Q: The target is a bacterial cupin type-2 domain-containing protein: MSDSNWKVFVVDALRSQLDGAPVEYQEFLKVLALSCGIYHLAAGSTDMQSPHDEDEVYHVLSGRARMRLGDEERDVTPGTLLYVGATTDHSFFEIEEDMTLLVFFTGTAG

The starting binder is a nanobody, numbered sequentially along its chain: QVQLVESGGGLVQPGRSLRLSCAASGYTGGFIFGAWYRQAPGKQRELVASIFRGGGINYADSVKGRFTISRDNGKNTVYLQMNSLKPEDTAVYYCNVNSPEYWGQGTQVTVSS

Predicted starting complex, target first:
Amino acid sequence: MSDSNWKVFVVDALRSQLDGAPVEYQEFLKVLALSCGIYHLAAGSTDMQSPHDEDEVYHVLSGRARMRLGDEERDVTPGTLLYVGATTDHSFFEIEEDMTLLVFFTGTAG
Amino acid sequence: QVQLVESGGGLVQPGRSLRLSCAASGYTGGFIFGAWYRQAPGKQRELVASIFRGGGINYADSVKGRFTISRDNGKNTVYLQMNSLKPEDTAVYYCNVNSPEYWGQGTQVTVSS
Repeated sequence: MSDSNWKVFVVDALRSQLDGAPVEYQEFLKVLALSCGIYHLAAGSTDMQSPHDEDEVYHVLSGRARMRLGDEERDVTPGTLLYVGATTDHSFFEIEEDMTLLVFFTGTAG
Repeated sequence: QVQLVESGGGLVQPGRSLRLSCAASGYTGGFIFGAWYRQAPGKQRELVASIFRGGGINYADSVKGRFTISRDNGKNTVYLQMNSLKPEDTAVYYCNVNSPEYWGQGTQVTVSS
């Protein structure tokens, strides 16, 4: 049995697989170069994060919150794309509406 | 294939502490997300605590200040330190790593005099 070198995901299907827990993460792709997941945070959740050795991209699908990026803060709303370089402090806070996001991590750095 | 083994449950008196462990094996990727859930008889499973590698830690309101989630550095092991246990904490506790599809068998926690 051979697998394709490509995969297709539908965001609505990924969203429908979430169980409705207040905080939930589902990895839907893991390959050597990157990891992809869908992340859900209910309104009022706390999302305190630490720096790490991987670059990240967040894509906000729904919800409303603020994002702390180093010493700066920004509003995040649906359609927002956020790149966070390795070792940069970041966190979501003031989560006012249930947040659902795609999260992409770079793979292993040499 | 991923295997999760929860341990550390037991019968304890109110006010005491327990430490739950969740050991993940067979997973070759890095740790991204870990969570502890619990299910009491006649109730739906509820999230107790979660920890996100690139993000933060979250707790159910009913356990804030009493429970602490943590993980081993560089390993796929997640812990739940449960202090000041109450009878309402009685449940089967389940862990999850990276996806709802990876569940252990659960570990029973019973808090009663």

Where do they meet?

A: The nanobody's CDR1 and CDR3 lie along the target's V23–E27 strand. CDR2 reaches target Y39, F105 and the loop from S45 to E54. All structures and binding changes here come from computation, not measurement.

Q: Before I order the nanobody with G54A and S99V, are they predicted to hurt binding?

A: Yes, predicted binding suffers. G54 in CDR2 only grazes target Q49 and H52, and S99 in CDR3 grazes target Y25 and E27. The mutant cannot be placed reliably, and such faint contacts don't explain why.

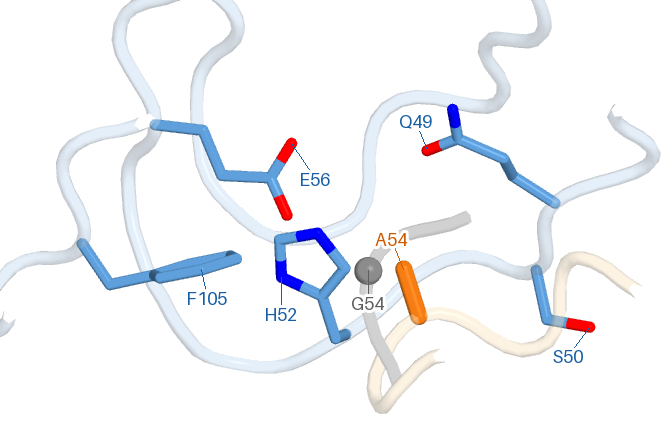
G54A on the earlier design's pose near target Q49 and H52, with old side chains gray, new ones orange and target residues blue. Each close-up shows one of several predicted models, with close polar atoms joined by dashes; the text goes by what most predictions agree on, which may be fewer bonds.

Q: Would you expect S50A to loosen the hold?

A: Yes, it loosens in the model. The binder's S50, in CDR2, rests against target V23. Alanine removes only the hydroxyl, yet the pose becomes uncertain, so that group may matter in a way the contacts don't show.

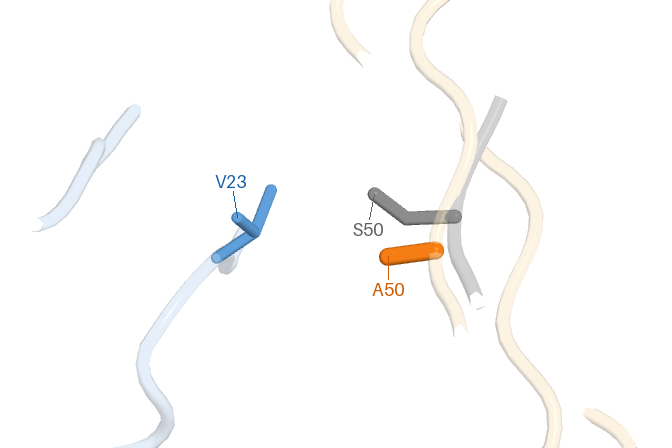
S50A beside target V23.

Q: Is the S99M mutant predicted to bind worse than the current lead?

A: Yes, worse, with no dependable pose. Methionine is longer and greasier than the serine skimming target Y25 and E27. As with valine, a hydrophobic side chain may fit poorly here.

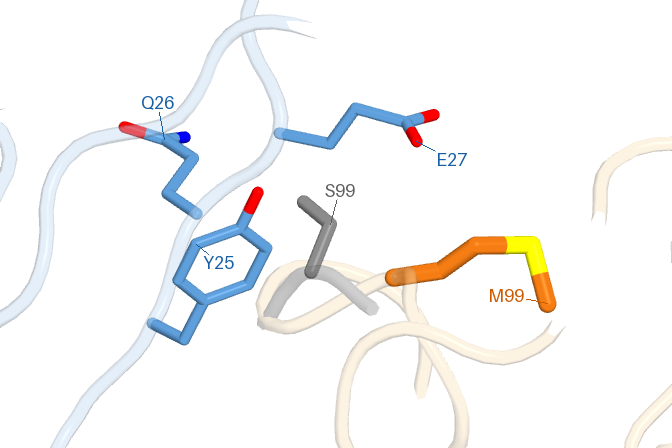
S99M on the earlier pose, near target Y25, Q26 and E27.

Q: Do F52E and I57M, both in CDR2, hurt predicted binding?

A: Yes, it suffers, and the placement is unreliable. F52 nestles among target Y25, Y39 and F105, while I57 just brushes target T46. Putting a charge among those rings is the likelier problem, though neither substitution is isolated.

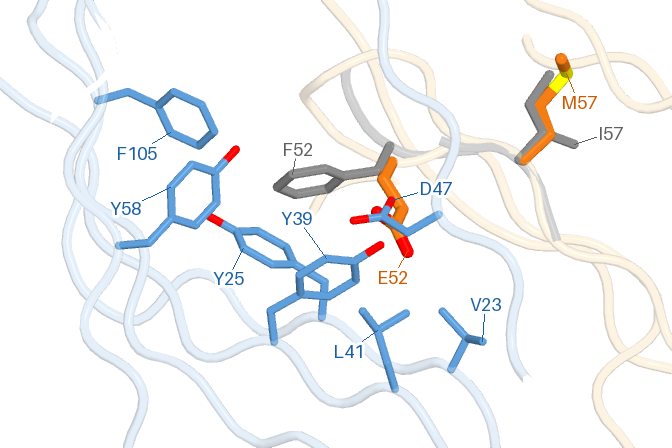
F52E and I57M on the earlier pose, near target Y25, Y39 and F105.

Q: Would you expect N58S with P100V to loosen the grip?

A: Yes, the computed grip loosens. N58 in CDR2 contacts target V23, S45 and T46, hydrogen bonding to the T46 backbone, and P100 in CDR3 leans on target Q26. Serine's shorter reach or the loss of proline's rigidity could be responsible, but the mutant's pose is too uncertain to tell.

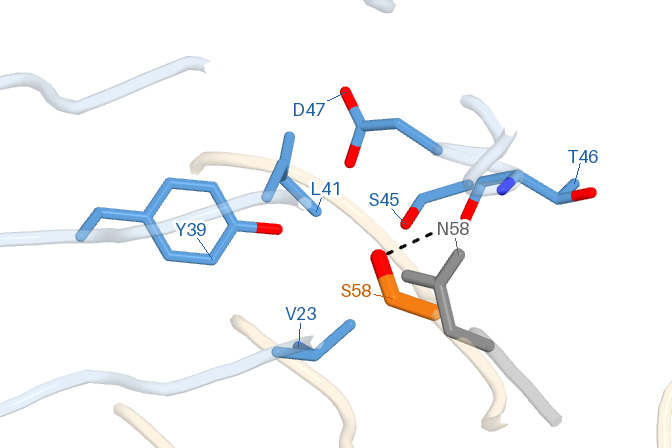
N58S near target V23, S45 and T46.

Q: Is the mutant with F33V and N58L a worse predicted binder than the current lead?

A: Yes, it is worse, and finds no convincing fit. F33 in CDR1 covers target V23, E24 and Y25, a stretch valine is probably too small to span. Leucine also cannot make N58's side-chain hydrogen bond, so either substitution could contribute.

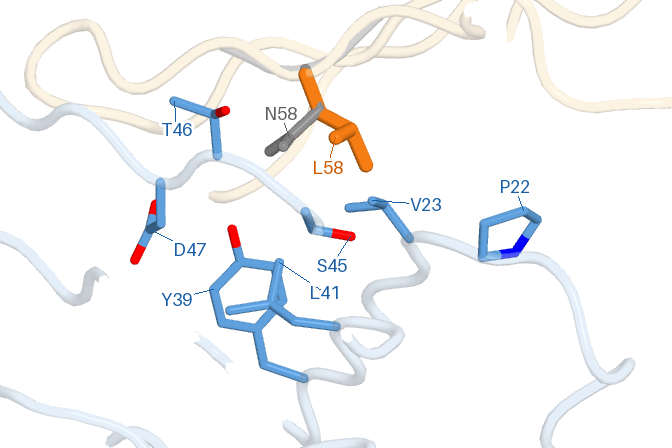
N58L on the earlier pose, near target V23, S45 and T46.

Q: Before S50N goes on the order sheet, is it expected to hurt binding?

A: Yes, predicted binding drops, without a trustworthy pose. Asparagine keeps polarity but adds bulk beside target V23. Since alanine also loses, the position may need something both small and polar.

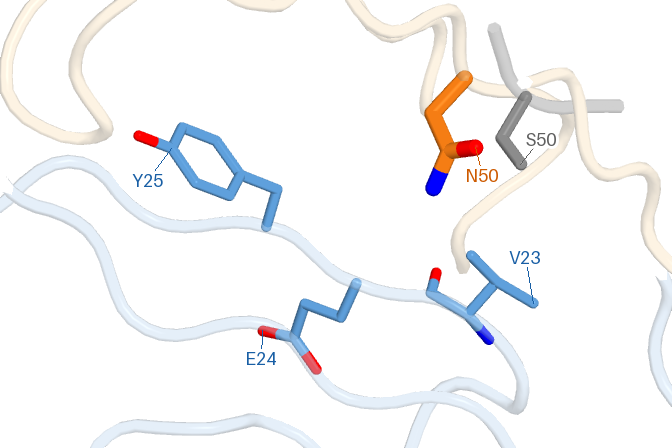
S50N beside target V23, E24 and Y25.

Q: Would you expect N58Y to loosen the hold?

A: No, it tightens in the model, and this mutant becomes the current lead. Tyrosine gives up target S45 and T46, hydrogen bond included, and lies against target P22 and V23, while binder S50 eases off V23. A broad ring on that nonpolar surface seems to be worth more than the lost bond.

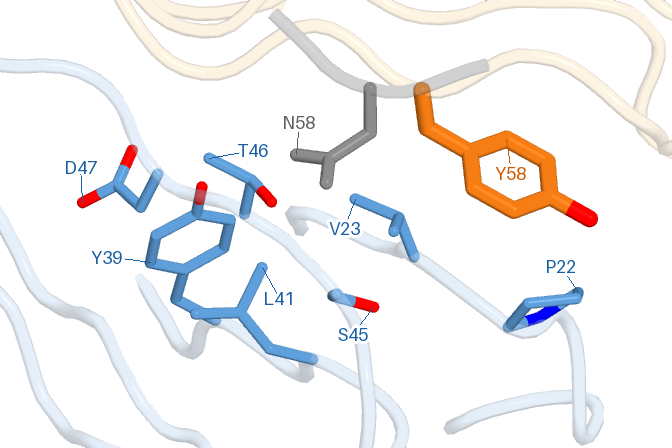
N58Y near target P22, V23 and T46.

Q: Is the mutant with F33Q and R53Y predicted to be worse than the current lead?

A: Yes, far worse, with no reliable placement. R53 in CDR2 lies against target H52 and F105 and forms a salt bridge with target E54. Tyrosine cannot supply that charge, and glutamine removes F33's aromatic cover of the target strand. Both losses plausibly count.

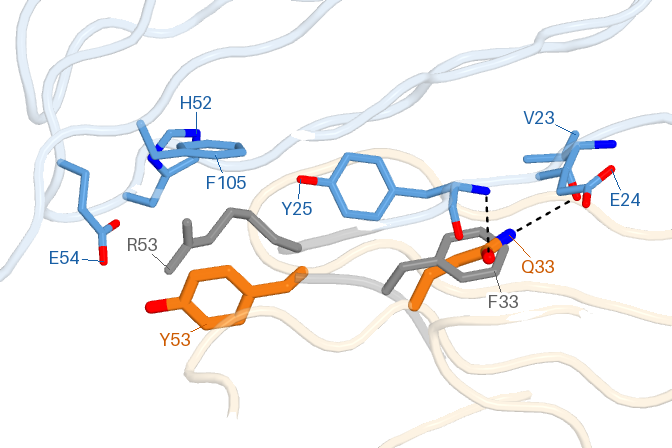
R53Y and F33Q near target V23, Y25, H52 and E54.

Q: Are G30L and F52Y expected to hurt binding?

A: No, they actually help in the prediction, and both carry forward. In CDR1, G30 hardly reaches target K30, whereas leucine settles against target E54. Y52 stays with target Y25 and Y39, trades F105 for Q49, and hydrogen bonds to the target's Y58. Binder Y27 also gains contact with target K30. Added surface and the new bond may share the credit.

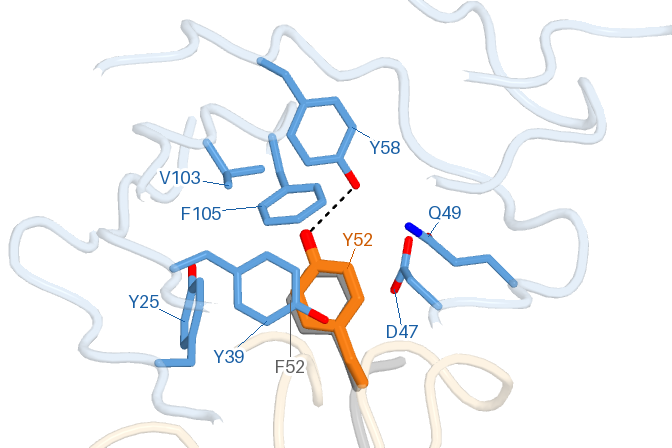
F52Y among target Y25, Y39, Q49 and Y58.

Q: Would you expect G56A with I57N to loosen the grip?

A: No, the modelled grip tightens, giving a new current lead. Alanine loses G56's backbone hydrogen bond with target M48 and merely skims target T46. But N57 hydrogen bonds to target Y39, and binder R53 gains contact with target Q49 and a backbone bond with target S50. CDR2 appears to reseat, though neither substitution can be credited alone.

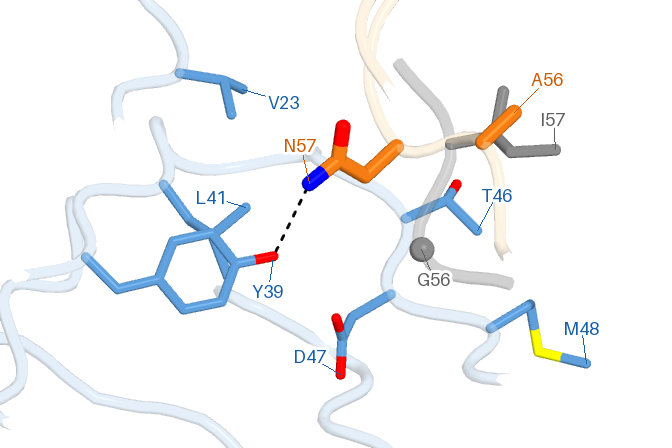
I57N and G56A near target Y39, T46 and M48.

Q: Is the mutant with L30F and P100L computed to bind worse than the current lead?

A: Yes, it is worse. Phenylalanine keeps target F105 but leaves E54 and T108 for S35, T106 and G107, and L100 loses proline's contact with target Q26. Binder R53 gains a salt bridge to target E56, and S99 meets target Q26, but these gains evidently fall short. The contacts single out no cause.

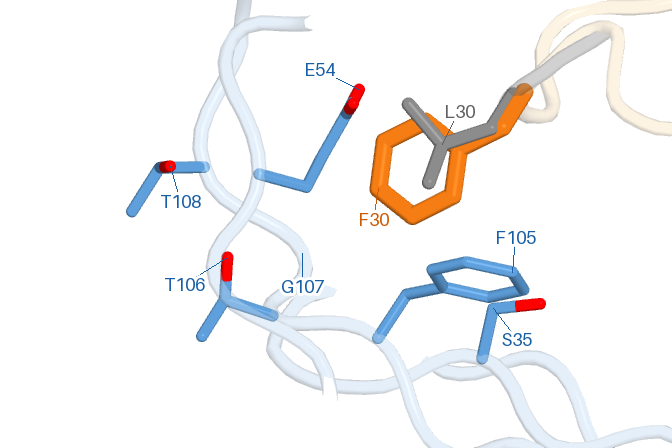
L30F near target S35, E54, F105 and T106.

Q: Before I order Y27W, P100L and E101R together, do they hurt predicted binding?

A: No, they help, and all three join the current lead. W27 in CDR1 loses tyrosine's hydrogen bond to target E27 and only grazes target K30. In CDR3, both S99 and the L100 backbone now hydrogen bond to target Q26. R101 brushes target Q26 and E27, where a positive charge may suit better than glutamate. P100L appears in the previous mutant too, so its own effect is unclear.

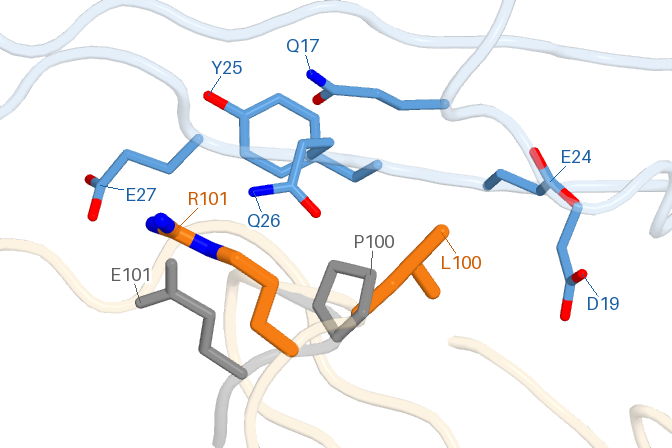
P100L and E101R near target Q26 and E27.

Q: Would you expect F33Y with N57I to loosen the hold?

A: Yes, the predicted hold loosens. Y33 keeps target E24 and Y25 and hydrogen bonds to the target's V23 backbone, but isoleucine forfeits the bond to target Y39. Binder R53 loses target Q49 and S50, and framework L47 loses target A21. Binder S50 and A56 engage target V23 instead, suggesting that CDR2 slips without N57.

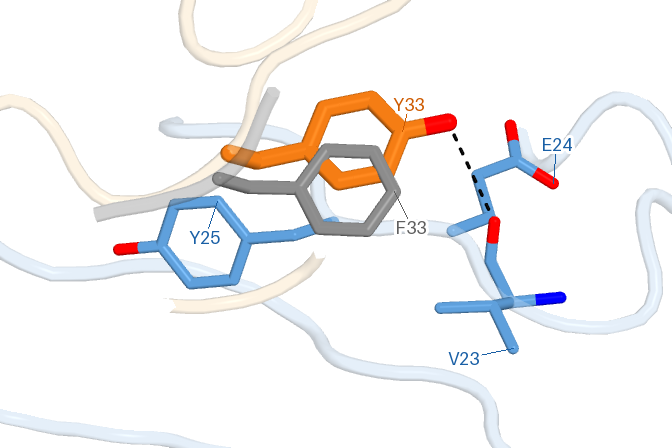
F33Y beside target V23, E24 and Y25.

Q: Is the mutant with S50F and S99K predicted to be worse than the current lead?

A: Yes, far worse, and its pose is unresolved. Phenylalanine may crowd target V23, while lysine replaces the serine that bonds to target Q26. Both positions have already fared poorly with larger residues, so either could be responsible.

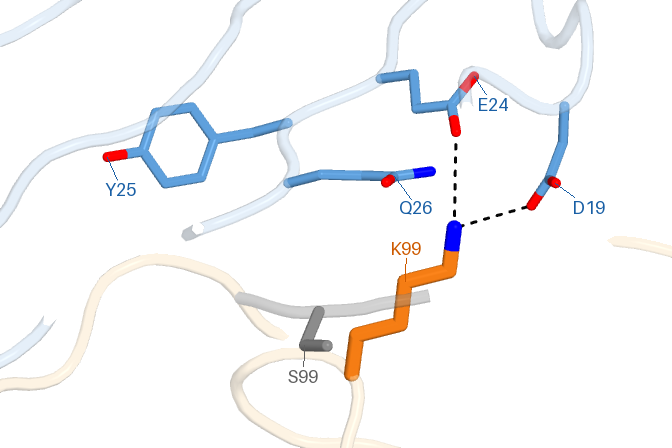
S99K near target E24, Y25 and Q26.

Q: Does Y52D hurt computed binding?

A: Yes, it suffers greatly, and no credible pose remains. Y52 sits among target Y25, Y39, Q49 and Y58, hydrogen bonding to the last. Aspartate removes the ring and brings a charge into aromatic surroundings. This lone substitution, echoing the glutamate mutant, argues that the pocket favors a ring over an acid.

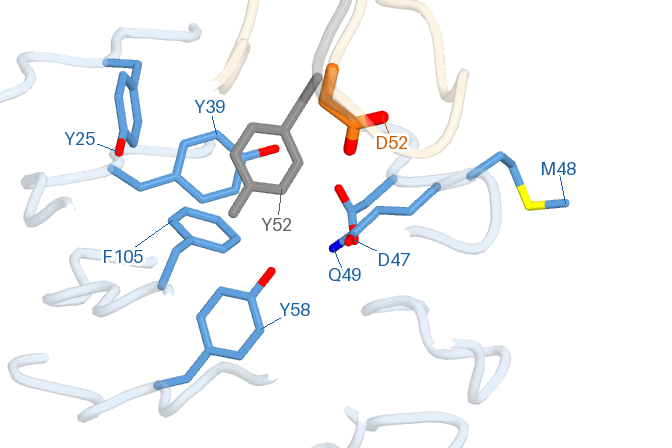
Y52D on the earlier pose, among target Y25, Y39, Q49 and Y58.

Q: Would you expect L30Y, I32V and Y52F to loosen the grip?

A: Yes, it loosens in the model. Y30 keeps target E54 and F105, adding G107 and a hydrogen bond to the T106 backbone. V32 in CDR1 retains isoleucine's partners, target Y25 and F105, with less bulk. F52 loses the hydrogen bond and contact with target Y58, a plausible cause that isn't isolated.

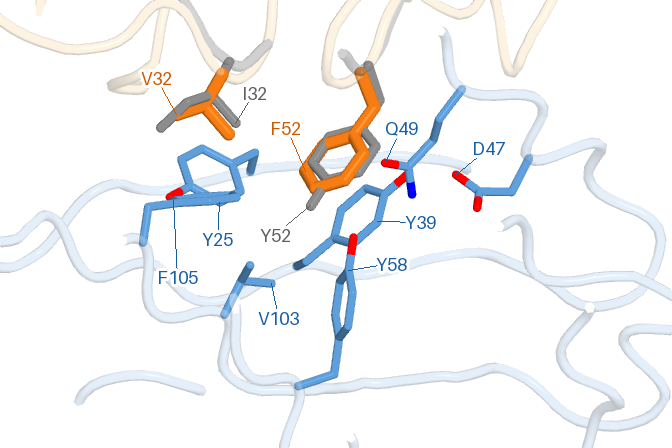
Y52F and I32V near target Y25, Y39, Y58 and F105.

Q: Is the mutant with N57T and L100G a worse predicted binder than the current lead?

A: Yes, far worse. Threonine loses the bond to target Y39, and glycine the backbone bond to target Q26. As with isoleucine at 57, binder R53 lets go of target Q49 and S50, while binder S50 and A56 engage target V23. That repetition suggests N57 positions CDR2, though glycine's flexibility may add to the loss.

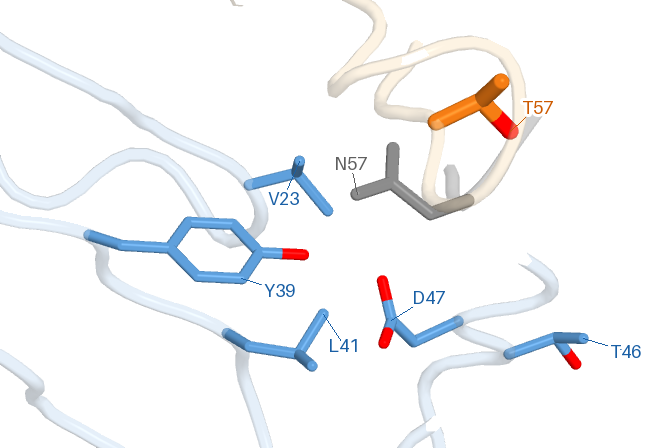
N57T near target V23, Y39 and T46.

Q: Which design comes out best overall?

A: The one carrying Y27W, G30L, F52Y, G56A, I57N, N58Y, P100L and E101R. It is predicted to bind far better than the start, with moderate confidence in its interface.

Its sequence is: QVQLVESGGGLVQPGRSLRLSCAASGWTGLFIFGAWYRQAPGKQRELVASIYRGGANYYADSVKGRFTISRDNGKNTVYLQMNSLKPEDTAVYYCNVNSLRYWGQGTQVTVSS

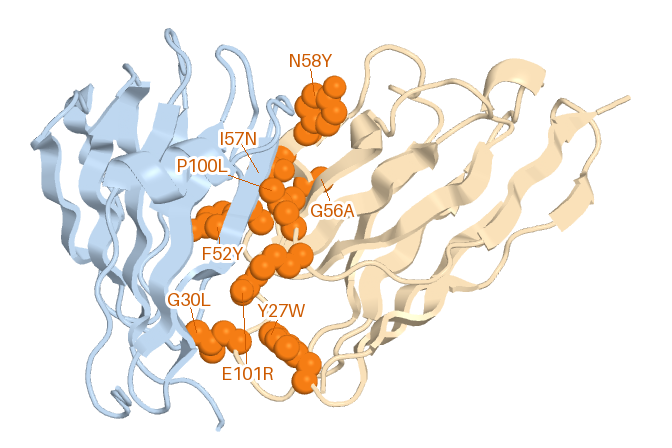
The final complex, with the target pale blue, the binder pale orange and side chains that differ from the start as orange spheres.

Q: So what does this target want from a binder?

A: The predictions favor an aromatic and nonpolar core. Binder Y52 sits between target Y25 and Y39 and bonds to target Y58. Binder I32 and F33 cover target Y25, L30 meets target F105, and binder Y58 and L47 flank target V23.

Around that core, they favor precise polar contacts: binder R53 pairing with target E54, N57 bonding to target Y39, and CDR3 fastening to target Q26 and E27 through S99 and the backbones of N98 and L100.

On the binder, they disfavor acids at position 52 and replacing the serines at 50 and 99. Mutants that remove the ring at 33, put one at 30, or replace R53 or N57 also fare worse, though always alongside other substitutions, so those warnings are less certain.